Mutating a minibinder against a bacterial cytoskeletal protein

The target was a bacterial polymer-forming cytoskeletal family protein, or possibly one domain of it.

Target sequence: MRKIAFLASLLALSAAAAADEIELGAVTVRDGHGSSTGKIESDGTVRSSGGSSIGKIEEDGTVRNGSGSSIGKVQSDGTIRNGSGSSIGKVESDGTLRDSHGSSIGRIESDGTVRNSHGSSSGRFEGYREALRHECAAYLFFFNPLHEED

Starting binder sequence: MMEILNRFFRNLVAIYAENWEEKSPEEVREMAEELAEKFFKKIKEELGDKLTDELAEDYATILMEDIDFVEDKYKKKKEAKQ

Structure prediction before any mutation:
Amino acid sequence: MRKIAFLASLLALSAAAAADEIELGAVTVRDGHGSSTGKIESDGTVRSSGGSSIGKIEEDGTVRNGSGSSIGKVQSDGTIRNGSGSSIGKVESDGTLRDSHGSSIGRIESDGTVRNSHGSSSGRFEGYREALRHECAAYLFFFNPLHEED
Amino acid sequence: MMEILNRFFRNLVAIYAENWEEKSPEEVREMAEELAEKFFKKIKEELGDKLTDELAEDYATILMEDIDFVEDKYKKKKEAKQ
Repeated sequence: MRKIAFLASLLALSAAAAADEIELGAVTVRDGHGSSTGKIESDGTVRSSGGSSIGKIEEDGTVRNGSGSSIGKVQSDGTIRNGSGSSIGKVESDGTLRDSHGSSIGRIESDGTVRNSHGSSSGRFEGYREALRHECAAYLFFFNPLHEED
Repeated sequence: MMEILNRFFRNLVAIYAENWEEKSPEEVREMAEELAEKFFKKIKEELGDKLTDELAEDYATILMEDIDFVEDKYKKKKEAKQ
């Protein structure tokens, strides 16, 4: 714990938006052109750009569609499984997205930038925190694969 | 694990909301860091032998980044009111 607190104090400075205008814990999803394409609410509800609920990412890792049916799961180690329990990919601790064969297929950067397999920016998670890496990866695999866009 | 990290964040926001006007920024930060120590123990208990040194450093960084995130929002809120 002392080592952790020491390291954190060396990294203490960051600029943040005014608290009145920011919904804490929510993420706005933008495409590569900067247009809002969706939202992940603080409770895990996934919304379209029109505001309709299209699914949910539960805190136990279960991913549900808009009808409430389980369509997959994100495990604690970042492994992503479909509704049949088969691995379909993984998110690494450094944000690298991998397919079921282990090939890199994109990345979520620390600032929330989404990159495709060619290294180009293809989207962004506004309000991104590394604590939300698994939720944001689930969003890409199940709801809107921005990392696959050129 | 998402549950542990989300509970930390909610408790962290509560600490700042309840104490920012009544205590110094340093006092509130100490409370937040104490909370982070408690939740890091929960992460260690959840993962057990699966918690490598590298993964432990990643989670510690995540908790401290959340503190910075919330603290910066409260600092900006105070500046806007002045």

All structures and binding outcomes here were computed, not measured.

Trial 1 made M2->N/E65->I in the starting binder, the initial working design. M2, in helix 1, lay against target E59, G61, H134 and E135, while E65, in helix 3, grazed target E130. The variant was predicted to bind far more loosely and was dropped. It could not be placed reliably on the target, perhaps because short, polar asparagine could not replace methionine's packing.

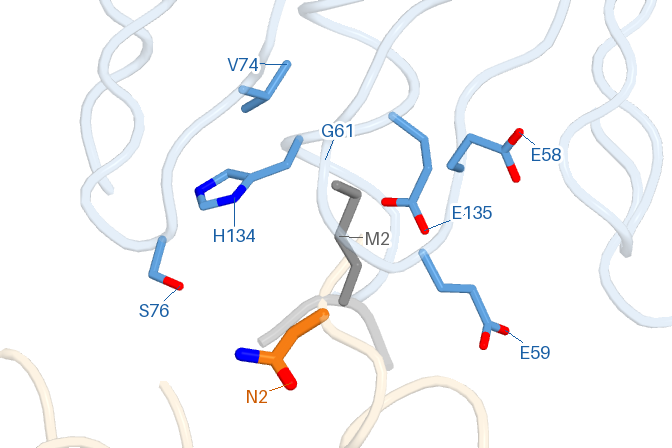
M2->N near target E59, G61, H134 and E135, with the old side chain gray, the new one orange and target residues blue. Only one of the repeated predictions is pictured each time, with dashes for its possible hydrogen bonds; the text counts only contacts that most of the models share.

Trial 2 made L51->F/D58->E. Loop residue L51 had no steady target contact, and D58, in helix 3, brushed target S93. Under these mutations, predicted affinity moved upward, and both entered the working design. The binder shifted and E58 formed a salt bridge with target R133, while F51 found no partner. Glutamate's extra reach plausibly helped, although neither mutation was tested alone.

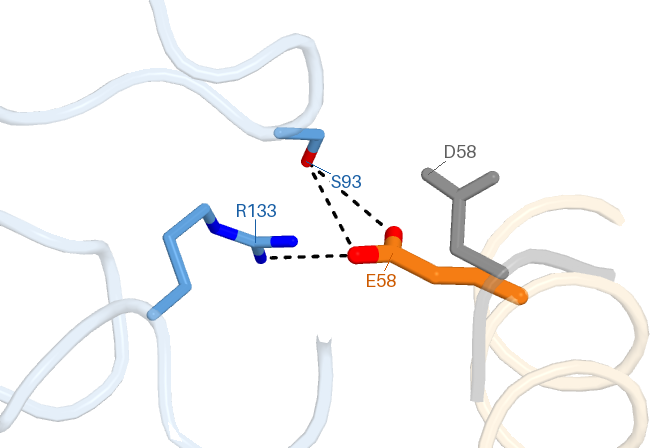
D58->E beside target S93 and R133.

Trial 3 made L5->F/R10->L in helix 1, where L5 rested on target A131 and R10 formed a salt bridge with target E59. The variant behaved as a severely compromised binder in the prediction and was discarded. F5 still met target A131, but L10 lay against target E21, and binder N6 lost its hydrogen bond to target E135. Removing a positive charge from beside this acidic surface was a likely cost.

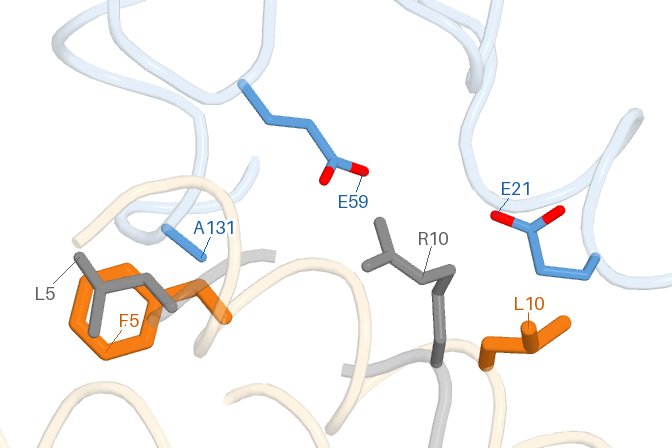
L5->F/R10->L with target E21, E59 and A131.

Trial 4 made F69->N/K73->G in helix 3, where F69 leaned on target R129 and K73 on target L24. The predicted hold on the target was much looser, so neither was kept. No dependable pose emerged. Both mutations removed packing surface, and glycine may also have destabilized the helix.

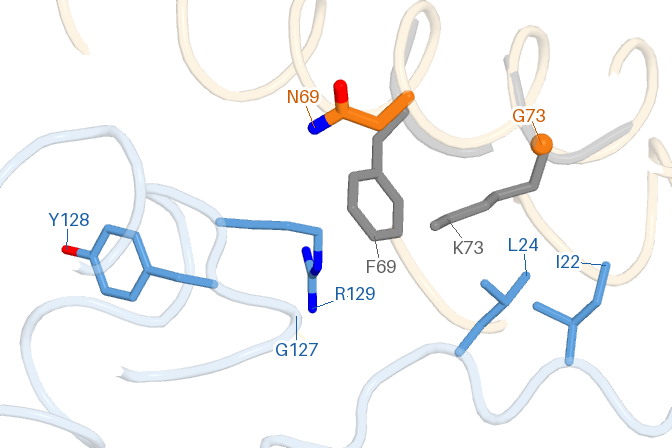
F69->N/K73->G near target I22, L24 and R129.

Trial 5 made V13->K/E30->K/D66->E. V13, in helix 1, touched target L24; E30, in helix 2, had no lasting contact; and D66, in helix 3, formed a salt bridge with target R129. With these changes, predicted affinity fell sharply, and the working design stood. The binding mode was unresolved. Lysine beside a target leucine, or a lengthened acid misaligning the bridge, could have been responsible.

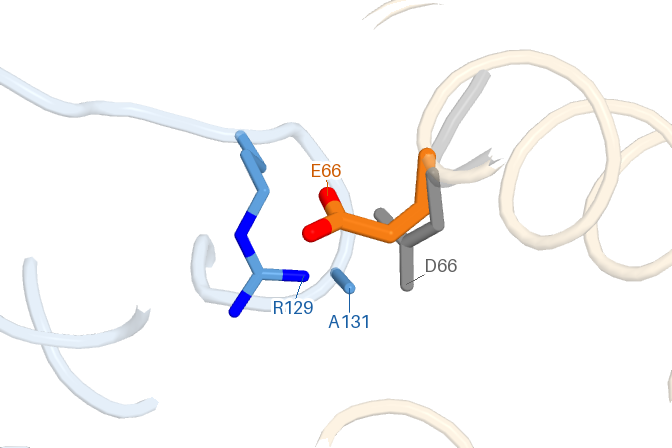
D66->E beside target R129 and A131.

Trial 6 made L5->E/E58->D/K73->R, at residues contacting target A131, R133 and L24, respectively. Binding was expected to be far looser than the working design's, and the variant was set aside. Its placement was uncertain, but it put a charge at a nonpolar contact and shortened the acid that had reached target R133, both plausible penalties.

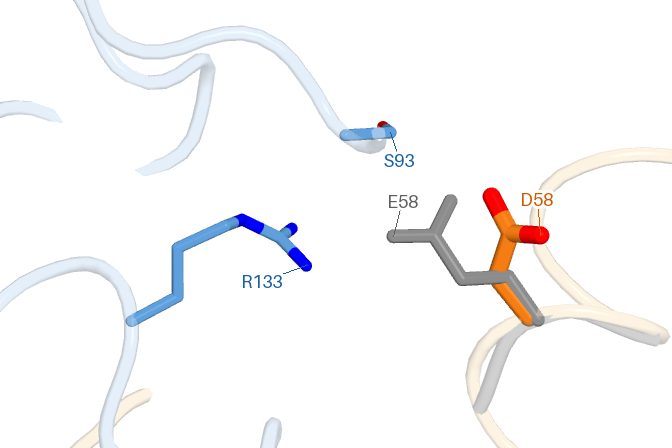
E58->D beside target S93 and R133.

Trial 7 made M2->Q/N6->S/K73->M. M2 occupied the patch around target H134, N6 hydrogen-bonded to target E59 and E135, and K73 touched target L24. Under these mutations, computed affinity moved steeply downward, and none was retained. No trustworthy complex resulted. Glutamine may have been too polar for the patch, and serine too short for asparagine's hydrogen bonds.

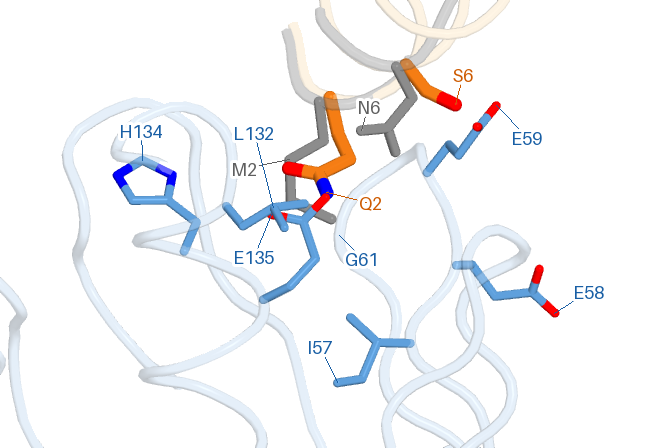
M2->Q/N6->S among target E59, G61, H134 and E135.

Trial 8 made E3->N/R10->Y/E65->I. E3, in helix 1, sat against the like-charged target E59, R10 paired with that same acid, and E65 skimmed target E130. The variant was modelled as a compromised binder and was dropped. In a shifted pose, N3, Y10 and I65 packed against target E59, E21 and E130, respectively. Relieving the repulsion apparently did not repay the loss of the salt bridge and of binder N6's bond to target E135.

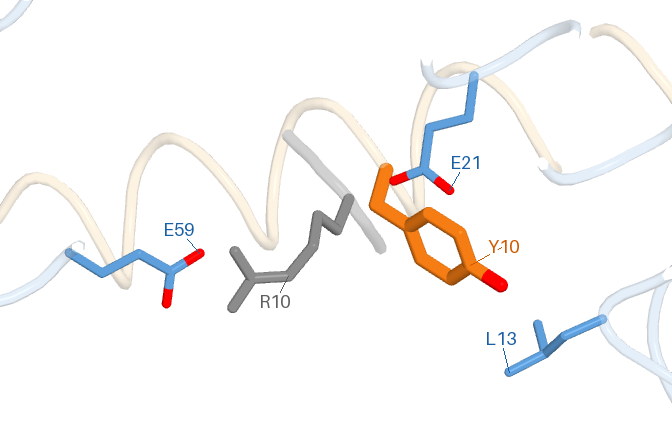
R10->Y with target L13, E21 and E59.

Trial 9 made M2->K/E58->K/F69->Q, altering the packing around target H134, the salt bridge to target R133 and the ring against target R129. The predicted effect was a far looser hold, and nothing was carried forward. The complex could not be modelled with confidence, though K58 would probably repel the arginine that glutamate had attracted.

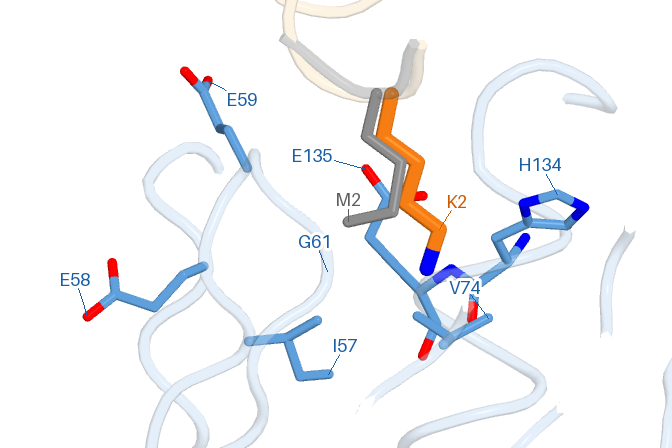
M2->K among target E59, G61, H134 and E135.

Trial 10 made R10->Q/E58->W, replacing the salt-bridge partners of target E59 and R133. Through this pair, predicted affinity fell a long way, leaving the working design unchanged. The binder shifted, with W58 spread over target S93, E130 and R133 and Q10 lacking a steady contact. Like the earlier variants without R10, this one lost binder N6's bond to target E135, suggesting that the arginine helped position helix 1.

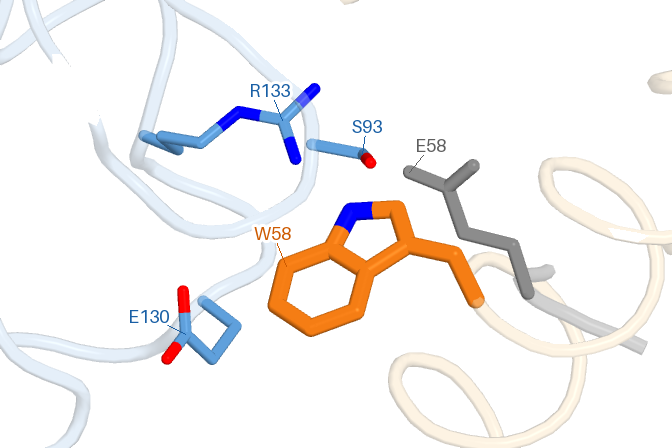
E58->W with target S93, E130 and R133.

Trial 11 made M2->I/K77->L/K81->S. M2 packed against target E59, G61, H134 and E135; late in helix 3, K77 grazed target I22 and K81 had no steady partner. The variant was predicted to bind more tightly and became the working design. I2 kept methionine's contacts except target G61, L77 settled on target A18, and S81 stayed free. As the pose shifted, binder M1 engaged target S76 and H134, while binder E58 lost its bridge to target R133. Nonpolar side chains at positions 2 and 77 may have seated the binder better, but their contributions were not separated.

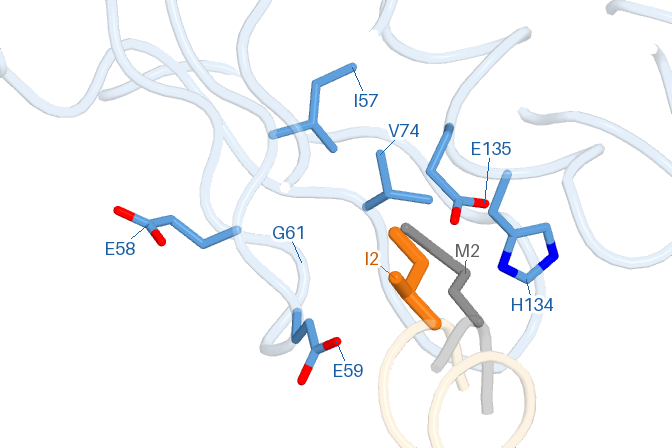
M2->I among target E59, G61, H134 and E135.

Trial 12 made E46->Y/E54->N. E46, in helix 2, touched and hydrogen-bonded to target S76, and E54, in helix 3, brushed target S93. Under these mutations, predicted affinity hardly moved, and they were not adopted. Y46 kept the hydrogen bond, while N54 had no steady contact. A shift cost binder M1 its contacts but restored the bridge to target R133, so gains and losses may have cancelled.

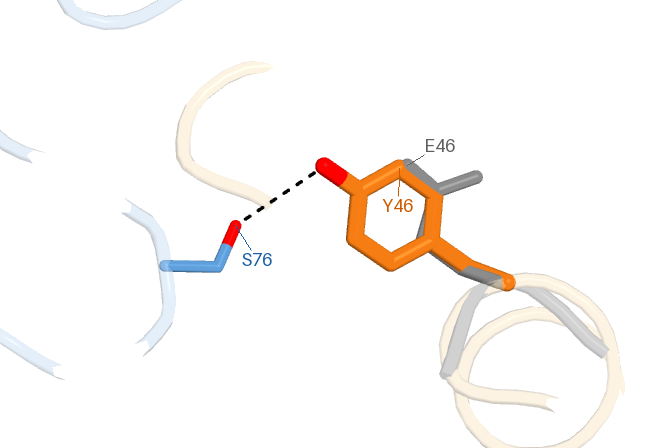
E46->Y beside target S76.

Trial 13 made L47->H/E65->Y. L47, in helix 2, rested on target S76, and E65 only just reached target E130. The variant behaved as a much poorer binder in the prediction and was discarded. Neither new residue held a contact, and in the shifted pose binder E46 left target S76 and binder M1 left target H134. Leucine may have supported this whole corner of the interface.

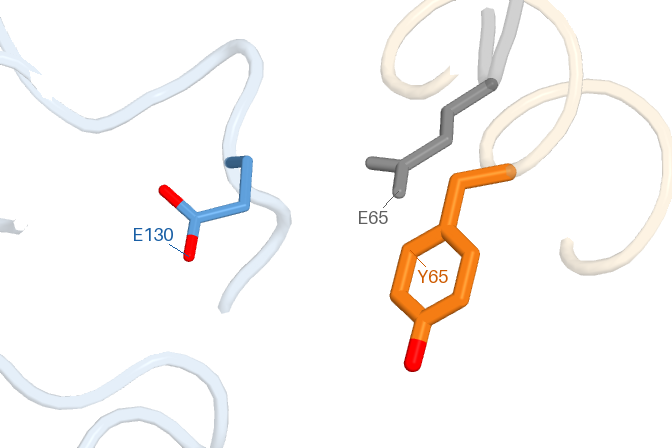
E65->Y beside target E130.

Trial 14 made L5->A/K50->H/A80->G. L5 covered target A131, loop residue K50 formed a salt bridge with target D77, and A80, in helix 3, had no steady contact. The computed hold was far looser, and the mutations were rejected. No reliable pose was found. Alanine probably left a gap, and histidine, being mostly neutral, would be a poor substitute for lysine.

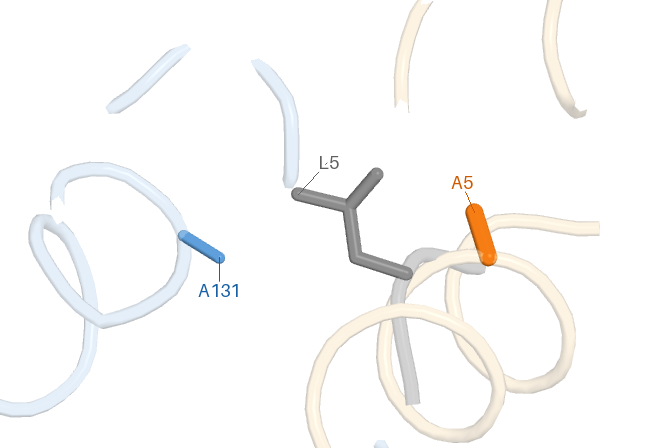
L5->A beside target A131.

Trial 15 made I2->L/K76->L. I2 nestled against target E59, H134 and E135, while K76, in helix 3, had no regular partner. With these changes, predicted affinity fell steeply, and neither was kept. The binder shifted, L2 touched only target E59, L76 stayed free, and binder M1 lost target S76 and H134. Since leucine and isoleucine are isomers, shape seemed to matter at position 2 beyond hydrophobicity.

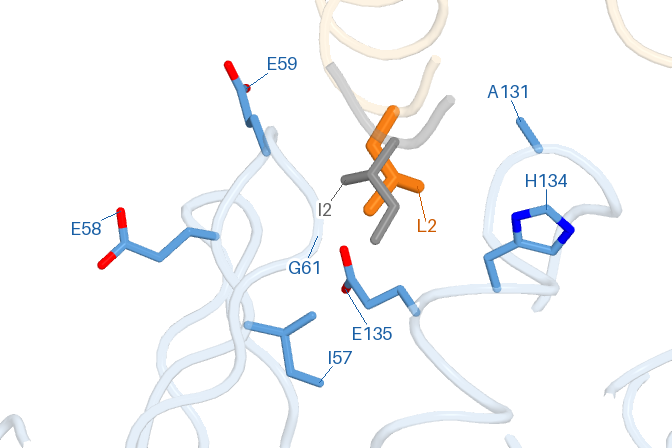
I2->L among target E59, H134 and E135.

Trial 16 made E58->K/K73->V. E58 now hydrogen-bonded to target S93, while K73 formed a salt bridge with target E21 and lay along target I22. Binding was predicted to be much looser than the working design's, so the variant was dropped. Its pose was uncertain, but valine could not pair with an acid, and K58 may have been repelled by target R133.

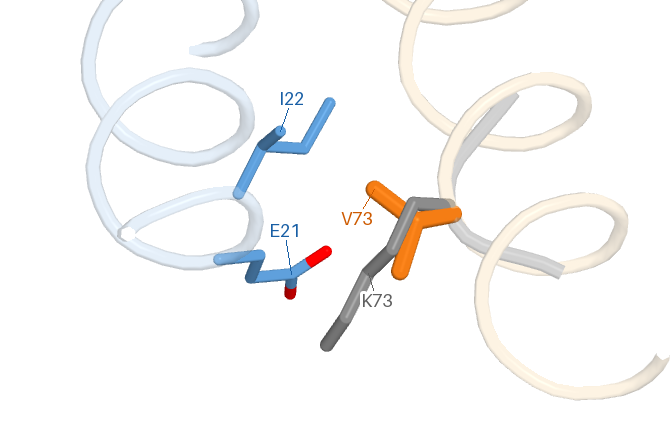
K73->V beside target E21 and I22.

Trial 17 made E46->D/E65->N/L77->D. E46 bonded to target S76, E65 skimmed target E130, and L77 sat on target A18. Under these mutations, predicted affinity moved downward, and the working design stood. D46 preserved the hydrogen bond and N65 had no steady contact. D77 brought a negative charge close to target E21, the likeliest source of the loss.

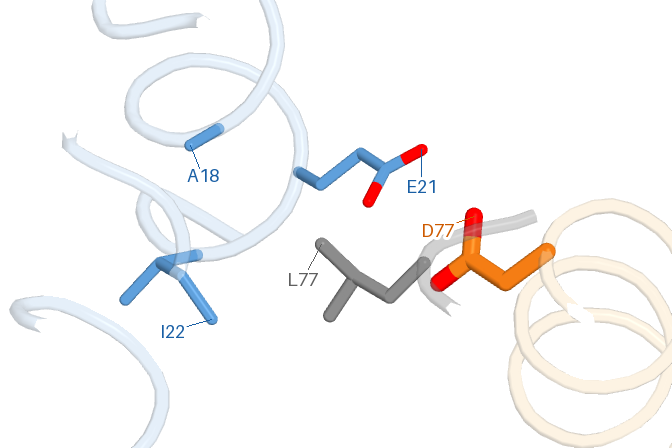
L77->D near target A18, E21 and I22.

Trial 18 made F69->Q/K73->N, replacing the ring against target R129 and the lysine against target E21 and I22. The variant was modelled as a badly compromised binder and was not kept. It could not be positioned confidently. These smaller, neutral side chains probably gave up both packing and charge pairing.

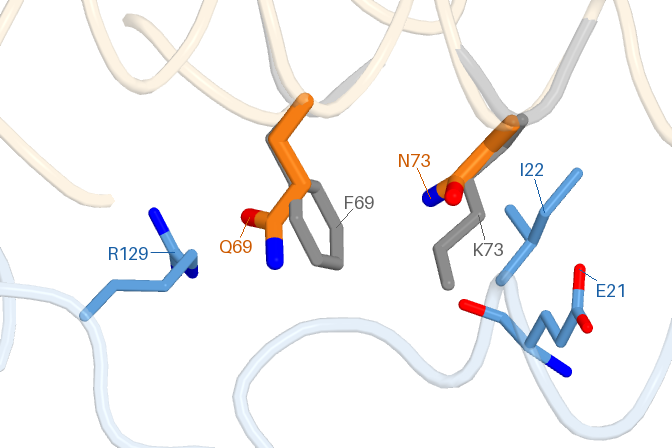
F69->Q/K73->N with target E21, I22 and R129.

The best design overall came from trial 11. It carried M2->I/L51->F/D58->E/K77->L/K81->S, had a confidently modelled interface, and was predicted to bind better than the start.

Final binder sequence: MIEILNRFFRNLVAIYAENWEEKSPEEVREMAEELAEKFFKKIKEELGDKFTDELAEEYATILMEDIDFVEDKYKKLKEASQ

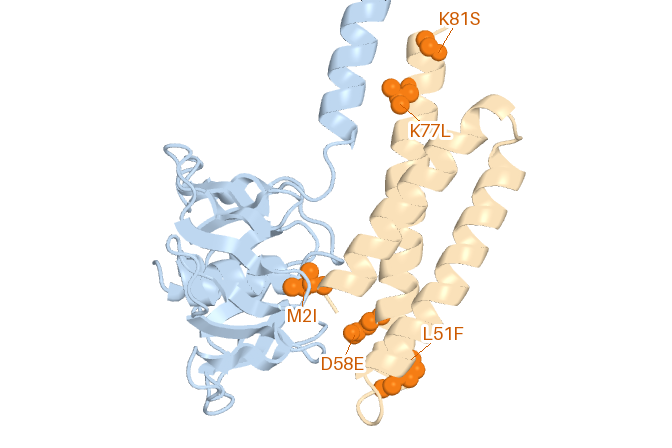
The final complex, with the target pale blue, the binder pale orange and side chains that differ from the start as orange spheres.

The predictions favored nonpolar packing flanked by complementary charges, although mutations always came in groups, so each preference is an inference. In binder helix 1, they favored isoleucine at position 2 against target E59, H134 and E135, leucine at 5 over target A131, and N6 and R10 bonding to target E59. In helix 2 and the following loop, they favored a hydrogen-bonding residue at 46 and leucine at 47 for target S76, with lysine at 50 for target D77. In helix 3, they favored glutamate at 58 near target S93 and R133, D66 and aromatic F69 against target R129, lysine at 73 for target E21, and leucine at 77 on target A18.

The predictions disfavored polar residues or leucine at binder position 2, loss of the positive charge at 10, lysine at 58, smaller polar replacements at 69 and 73, and an acid at 77. Even conservative swaps appeared in variants predicted to be far weaker, so length and shape deserve as much attention as charge.